Engineer: The target is the CRISPR-associated endoribonuclease Cas6 from Ligilactobacillus: MFEFNFLSEDLDHSISPIFDDIKIINLNDKQFFIEKVETNTLSTAELATSFYKEDSTKEFEIFFKTPTSFKSNGENIFLPNMHYIFQNLMSRYSEVFEGTPLVEKELLKEVCKNTKIVSYKVQSSYYPIHRVYIPGFIGKIKIRCTGAQTLANYIGMLLRFAEYSGIGVKTTMGMGAVKVRKVYKNG

The starting minibinder is: MSEEELREYARELARVAREAAPKVAEALAAGYLVNISITFSDGTVFILRVTKAEKTGDGYVLSDAEGWIYVITKDKPTVEAPASYRRRR

Here is the predicted structure of the unmutated complex.
């Protein structure tokens, strides 16, 4: 029996040391240096397998580790919102796996109809991008899927993808970083 | 931030991306998507979310999870929005 976990771990270790050599950037009014480099991977096979092989939990905790917001009609939306969260995730998922940012409107409607925020602890937090502050929210929410098990599996898959993709605007600049935890009996 | 400061960030990111790109390409070929988060001392974060890497001369073209294209060369990194994004916005 062959274990492929060794290859995965070796690959992660190979990538990490490259960033240990990064030099400090010294800018006019501030010393900038690279404090941390993190490498995370997402196995596409495991993502697909988890959707088809195992039933997901129906409750999830989403930790918004950095300020998160959405843009709608020229306005920043900086409160948790199931429509914007899943619209964004479905669009990014499609871009990665289909090559275009496509959102199935009826599926999005079903997801939104069948997900509820059941608790939250969030606060507003502004993210500085040079001379502009972008409003966002930070903290955690707990959501529940009230739909069929297959929908819960899909939501769970999208939320695992979210740890890779981030959520909302300006994720390349560090906004919308999330961690997701499935809610089990033990935890 | 001044244009000079932005250029300094881009140079450091380009150096990082160029050094990482071969390993990222290897990871992608093995079925992994790669997320590289770089945190600076002022709390600023840059995240390379690479889903595709193509070698081009002395550099690479990297595509992220939103379809943005990062062009990594020896001198200047650039970021290009996907065509569908530009037409919609």
């Amino acid at each position: 029996m062959f274990e492929f976990n060794f290859l995965s771990e070796d690959l992660d270790h190979s990538i990490s040391p490259i960033f240990d050599d990064i030099k400090i950037i010294n800018l006019n009014d501030k010393q900038f240096f690279i404090e941390k480099v993190e490498t995370n991977t997402l196995s596409t096979a495991e993502l697909a397998t988890s959707f088809y092989k195992e039933d997901s939990t129906k409750e999830f905790e989403i930790f918004f580790k950095t300020p998160t917001s959405f843009k709608s009609n020229g306005e920043n939306i900086f409160l948790p919102n199931m429509h914007y969260i899943f619209q964004n995730l479905m669009s990014r998922y499609s871009e990665v796996f289909e090559g275009t940012p496509l959102v199935e409107k009826e599926l999005l409607k079903e997801v939104c109809k069948n997900t509820k925020i059941v608790s939250y602890k969030v606060q507003s937090s502004y993210y500085p991008i040079h001379r502009v502050y972008i409003p966002g929210f930070i903290g955690k929410i707990k959501i529940r899927c009230t739909g069929a098990q297959t929908l819960a599996n899909y939501i769970g898959m999208l939320l695992r993808f979210a740890e890779y993709s981030g959520i909302g605007v300006k994720t390349t600049m560090g906004m919308g970083a999330v961690k997701v935890r499935k809610v089990y009996k033990n935890g | 931030m001044s244009e000079e400061e932005l250029r300094e960030y881009a140079r450091e990111l380009a150096r990082v991306a160029r050094e990482a790109a071969p390993k990222v390409a290897e990871a992608l070929a093995a079925g992994y998507l790669v997320n590289i988060s770089i945190t600076f001392s002022d709390g600023t974060v840059f995240i390379l979310r690479v889903t595709k890497a193509e070698k081009t001369g002395d550099g690479y073209v990297l595509s992220d999870a939103e379809g943005w294209i990062y062009v990594i060369t020896k001198d200047k990194p650039t970021v290009e929005a996907p065509a569908s994004y530009r037409r919609r916005r």

Every structure and binding outcome here is a computed prediction, not a measurement.

What do the binder substitutions p.Arg11Lys, p.Ile36Lys, p.Phe46Lys and p.Arg49His do?

Analyst: Predicted affinity is far lower, with no reliable pose. Binder Ile36 and Phe46 originally touch target Phe19 and Met173, nonpolar partners that may suit lysine poorly. Histidine may also be too short for binder Arg49's hydrogen bonds to the target backbone.

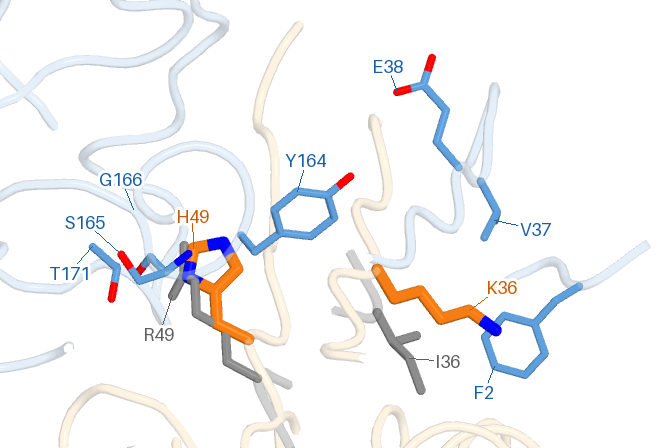
Binder p.Arg49His and p.Ile36Lys with target Val37, Tyr164 and Ser165; old side chains are gray, new ones orange and target residues blue. Dashes in these pictures mark polar contacts in a single prediction; only those that persist from model to model count as bonds in the text.

Engineer: What about p.Glu5Trp, p.Tyr9Phe and p.Asp42Val?

Analyst: Predicted affinity drops sharply, and placement is uncertain. Binder positions 5 and 9, in the first helix, start against target Leu27, and loop position 42 against target Phe32. Greasier side chains seem plausible there, so the contacts leave this unexplained.

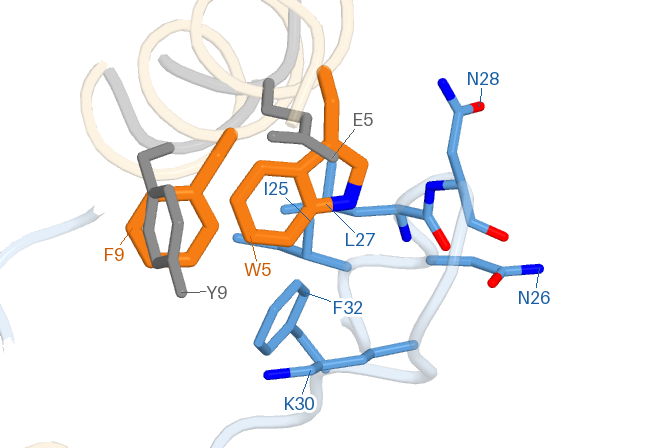
Binder p.Glu5Trp and p.Tyr9Phe, overlaid on the earlier pose, with target Leu27 and Phe32.

Engineer: And p.Phe40Glu with p.Tyr70Arg?

Analyst: Much lower predicted affinity, without a dependable pose. Binder Phe40, on the first strand, rests against target Ile25, Phe32 and Ile34, where a carboxylate may be unwelcome. Binder Tyr70 has no lasting contact, but its replacement could matter too.

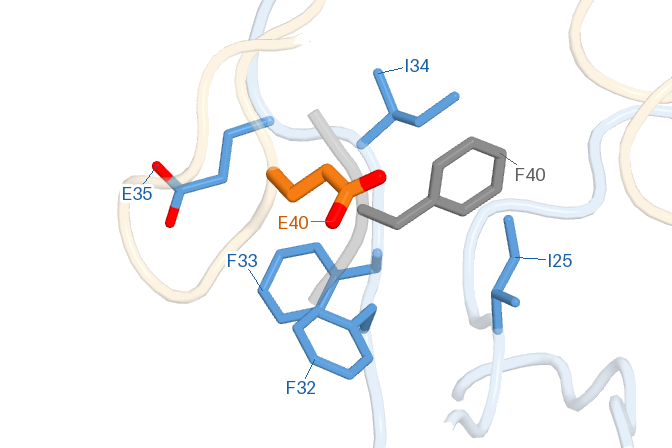
Binder p.Phe40Glu with target Ile25, Phe32 and Ile34.

Engineer: How do p.Met1His, p.Leu33Met and p.Ser84Phe fare?

Analyst: Predicted affinity falls steeply, and no convincing complex emerges. Binder Leu33 pairs its backbone with target Leu42 and nestles against target Thr44 and Tyr164. Flexible methionine might fit less snugly, though binder Met1's contact with target His130 is also at stake.

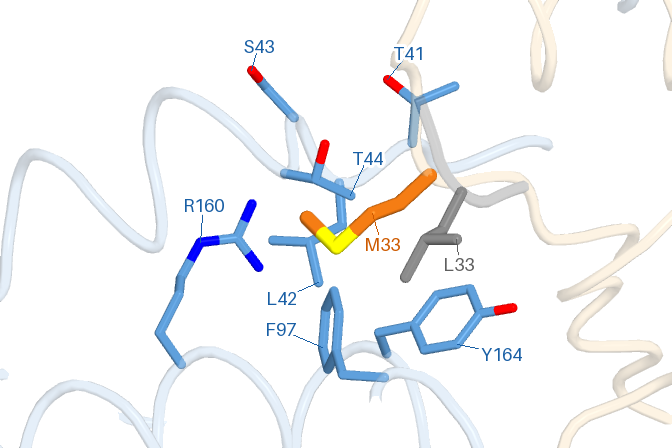
Binder p.Leu33Met, overlaid on the earlier pose, with target Leu42, Thr44 and Tyr164.

Engineer: Next are p.Arg15Lys, p.Lys23Glu and p.Phe40Arg.

Analyst: Predicted affinity is lower. Binder Glu23 loses lysine's contacts with target Ser14 and Ile18, while binder Arg40 keeps target Phe32 but gives up Ile25 and Ile34. Reduced nonpolar packing may be the cost in this pose.

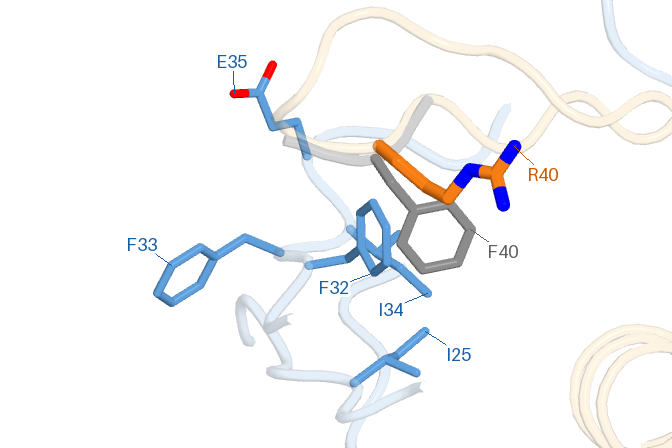
Binder p.Phe40Arg with target Ile25, Phe32 and Ile34.

Engineer: What happens with p.Ala10Gln, p.Tyr32Asn, p.Ser37Thr and p.Tyr70Phe?

Analyst: Predicted affinity is higher, making this the incumbent. Binder Asn32 only grazes the target around Thr41 and Ser43, where tyrosine packed. Binder Thr37 retains backbone pairing with target Glu38, and threonine generally suits strands. Binder Glu12 gains a salt bridge to target Lys23, but no single substitution can be credited.

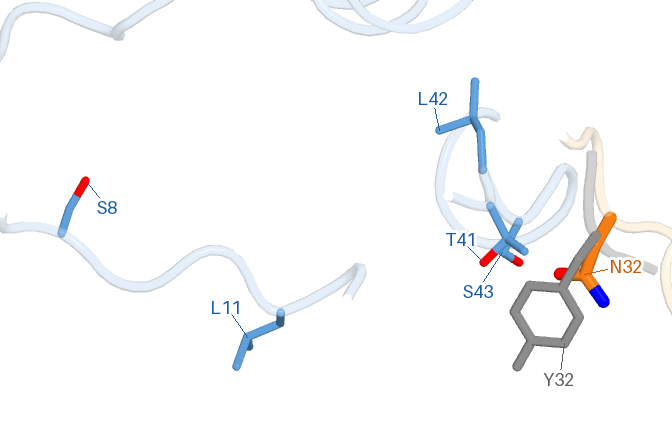
Binder p.Tyr32Asn with target Leu11, Thr41 and Ser43.

Engineer: On that incumbent, what about p.Met1Gly, p.Glu8Arg and p.Glu19Phe?

Analyst: They lower predicted affinity. Binder Arg8 hydrogen-bonds to target Asn26's backbone and binder Phe19 meets target Ile18. However, the pose moves, the salt bridge to target Lys23 disappears, and glycine forfeits methionine's contact with target Met173, perhaps outweighing those gains.

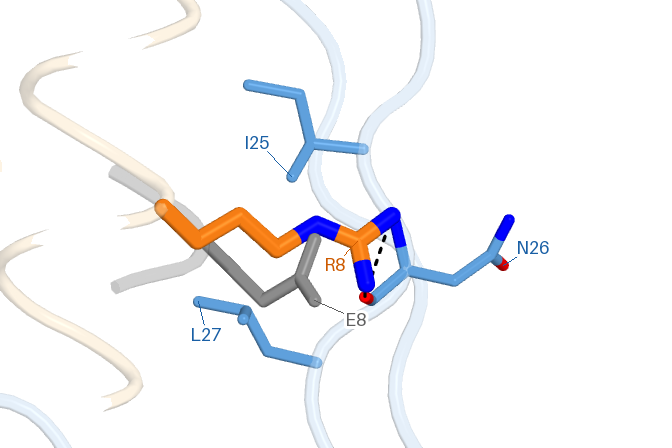
Binder p.Glu8Arg with target Ile25 and Asn26, the old binder overlaid on the new pose.

Engineer: And p.Glu8Phe, p.Arg15Phe, p.Asp42Ser and p.Arg49Met?

Analyst: Predicted affinity is essentially unchanged, so the incumbent stays. In a shifted pose, binder Met49 trades arginine's hydrogen bonds for packing against target Val96, Tyr164 and Ser165. Binder Ser42 loses aspartate's salt bridge to target Lys30. Gains and losses may cancel.

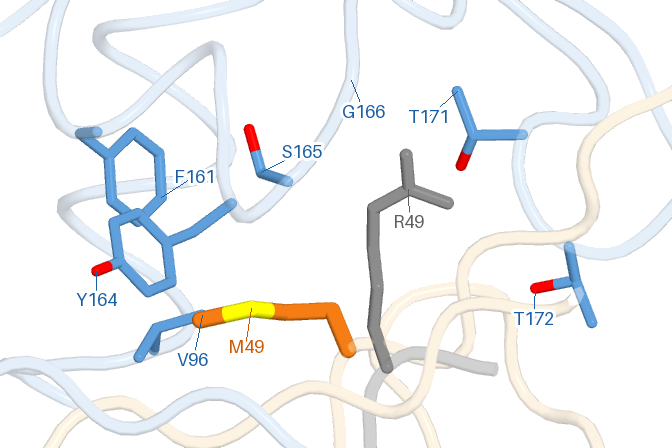
Binder p.Arg49Met with target Val96, Tyr164 and Ser165.

Engineer: What of p.Val34Thr, p.Thr37Lys, p.Thr39Ile and p.Arg49Phe?

Analyst: Here predicted affinity is lower. Binder Phe49 reaches target Val96 and Phe161 but cannot make arginine's hydrogen bonds. Binder positions 37 and 39 stay paired with the target strand, yet the pose shifts and binder Gly31 loses its backbone bond to target Thr44, possibly loosening that end.

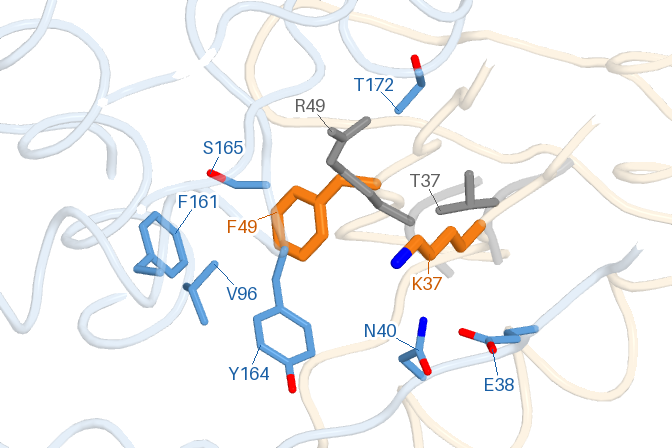
Binder p.Arg49Phe and p.Thr37Lys with target Glu38, Val96 and Phe161.

Engineer: Then p.Glu12Lys, p.Arg15Gly, p.Ile36Thr and p.Tyr85Phe?

Analyst: The result is far lower predicted affinity. Charge reversal at binder position 12 removes the salt bridge to target Lys23. Binder Gly15 gives up packing against target Phe19 and may weaken the helix. Binder Thr36 hydrogen-bonds to target Thr39 in the altered pose, apparently without compensating.

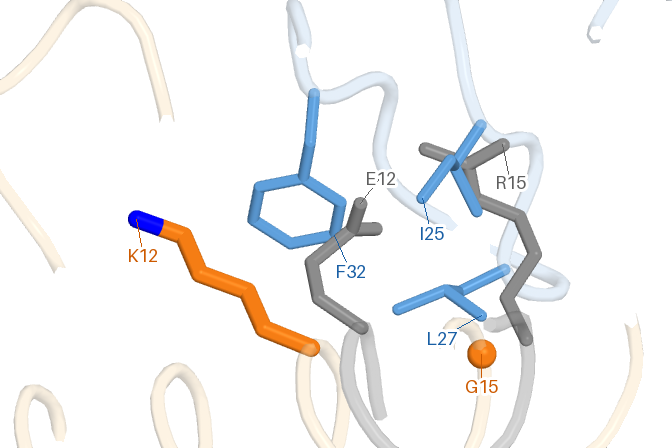
Binder p.Glu12Lys and p.Arg15Gly with target Ile25, Leu27 and Phe32, the old binder overlaid on the new pose.

Engineer: How about p.Ile36Gln, p.Phe40Arg and p.Ala65Lys?

Analyst: Predicted affinity rises, giving a new incumbent. Binder Gln36 hydrogen-bonds to and packs against target Thr39, which isoleucine merely brushed. Binder Arg40 surrenders phenylalanine's packing, and binder Lys65 just skims target Glu95. The binder repositions, bringing its first helix against target Phe33 and Glu35. Since p.Phe40Arg also appears in step five, its effect may depend on the accompanying substitutions.

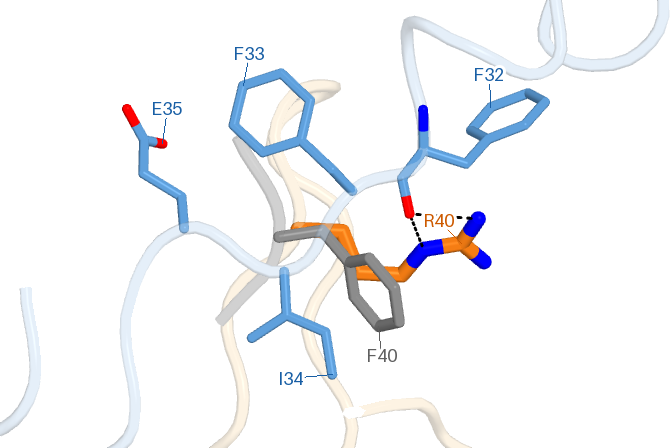
Binder p.Phe40Arg with target Phe33, Ile34 and Glu35.

Engineer: From there, what do p.Leu33Met, p.Gln36Asp, p.Thr39Ile and p.Pro77Val do?

Analyst: Predicted affinity is much lower, with no trustworthy pose. The incumbent's Leu33 sits among target Leu42, Val96, Phe97, Phe161 and Tyr164, a hydrophobic pocket that may prefer leucine's shape. Aspartate may also be too short to reach target Thr39 as glutamine does.

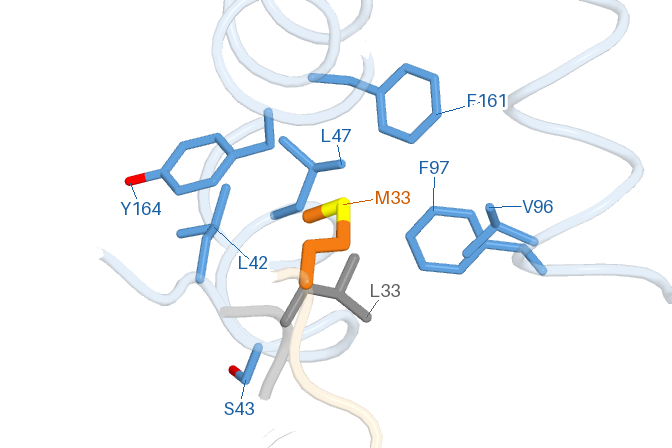
Binder p.Leu33Met with target Val96, Phe97, Phe161 and Tyr164.

Engineer: And p.Gln36His, p.Phe46Lys, p.Ile47Leu and p.Arg49His?

Analyst: Predicted affinity plunges, leaving the pose unresolved. The last three alter the binder's second strand, where Phe46 and Ile47 meet target Thr172 and Arg49 bonds to the backbone of target Tyr164 and Ser165. As in step one, p.Phe46Lys and p.Arg49His come together, so their effects cannot be separated.

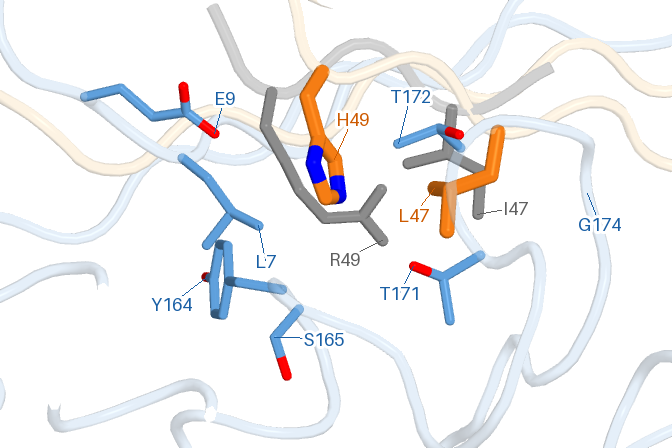
Binder p.Arg49His and p.Ile47Leu with target Tyr164, Ser165 and Thr172.

Engineer: What about p.Asn32Pro with p.Gln36Met?

Analyst: Far lower predicted affinity, and no credible pose. In the incumbent, binder Asn32 hydrogen-bonds to target Thr44's backbone and binder Gln36 to target Thr39. Both replacements lack polar amide side chains, and proline might distort the entry to the strand.

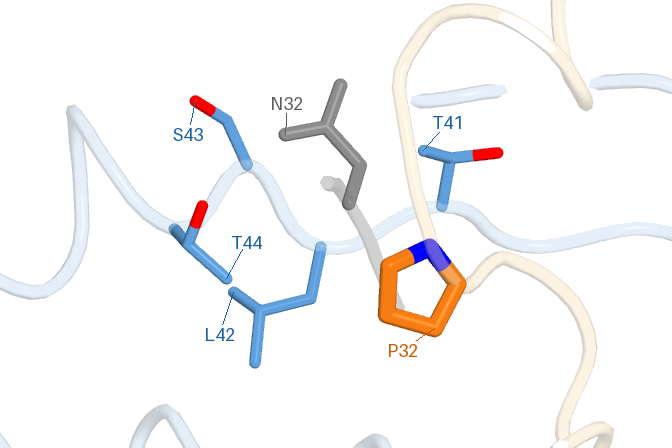
Binder p.Asn32Pro, overlaid on the earlier pose, with target Ser43 and Thr44.

Engineer: And p.Lys23Glu with p.Val71Arg?

Analyst: Predicted affinity is higher, and both are kept. Neither position, in the binder's first helix and fifth strand, steadily touches the target before or after, so any effect is presumably indirect. Binder Arg49 gains hydrogen bonds to target Thr171 and Thr172, while losing one to target Tyr164 and approaching the like-charged target Arg92.

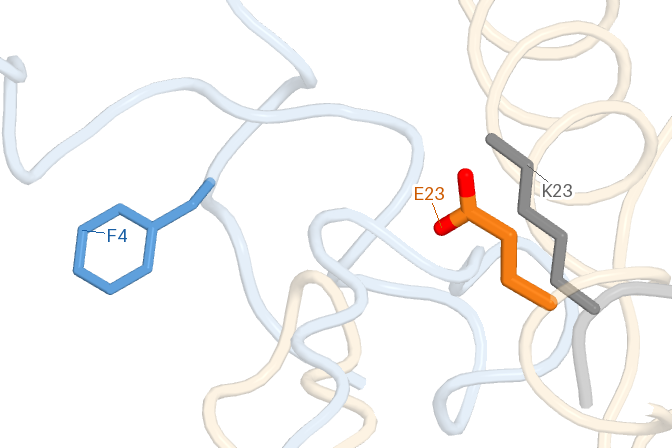
Binder p.Lys23Glu with target Phe4.

Engineer: Which design is best overall?

Analyst: This one, combining steps six, eleven and fifteen, with a confidently modelled interface and far higher predicted affinity than the start: MSEEELREYQRELARVAREAAPEVAEALAAGNLVNQTITRSDGTVFILRVTKAEKTGDGYVLSDKEGWIFRITKDKPTVEAPASYRRRR

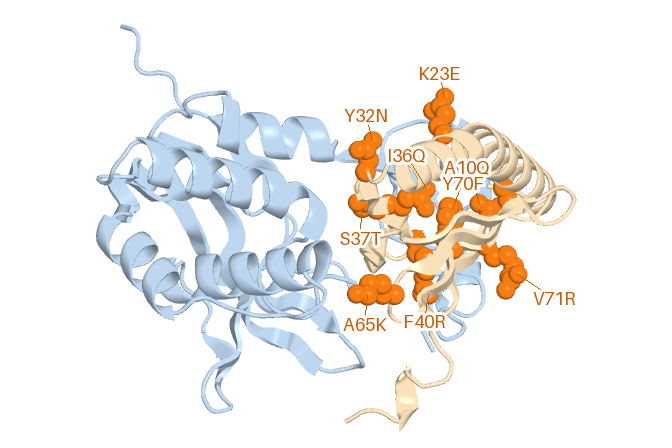
The final complex, with target pale blue, binder pale orange and side chains differing from the start as orange spheres.

Engineer: What does this target want from a binder?

Analyst: The predictions favor a strand whose backbone, through binder positions 33, 35, 37, 39 and 41, pairs with the target from Leu42 back to Phe33. They favor leucine at binder position 33 for the hydrophobic pocket, and amides at 32 and 36 for target Thr44 and Thr39. The second strand offers nonpolar Phe46 and Ile47 to the target's Thr172–Gly174 loop, alongside hydrogen-bonding Arg49, although methionine at 49 is tolerated in one combination. The first helix covers target Phe33 and Ile34.

The predictions argue against methionine at binder position 33, proline at 32, glutamate at 40, lysine at 46 with histidine at 49, and glycine within the first helix. No substitution is tested alone, so each preference remains an inference.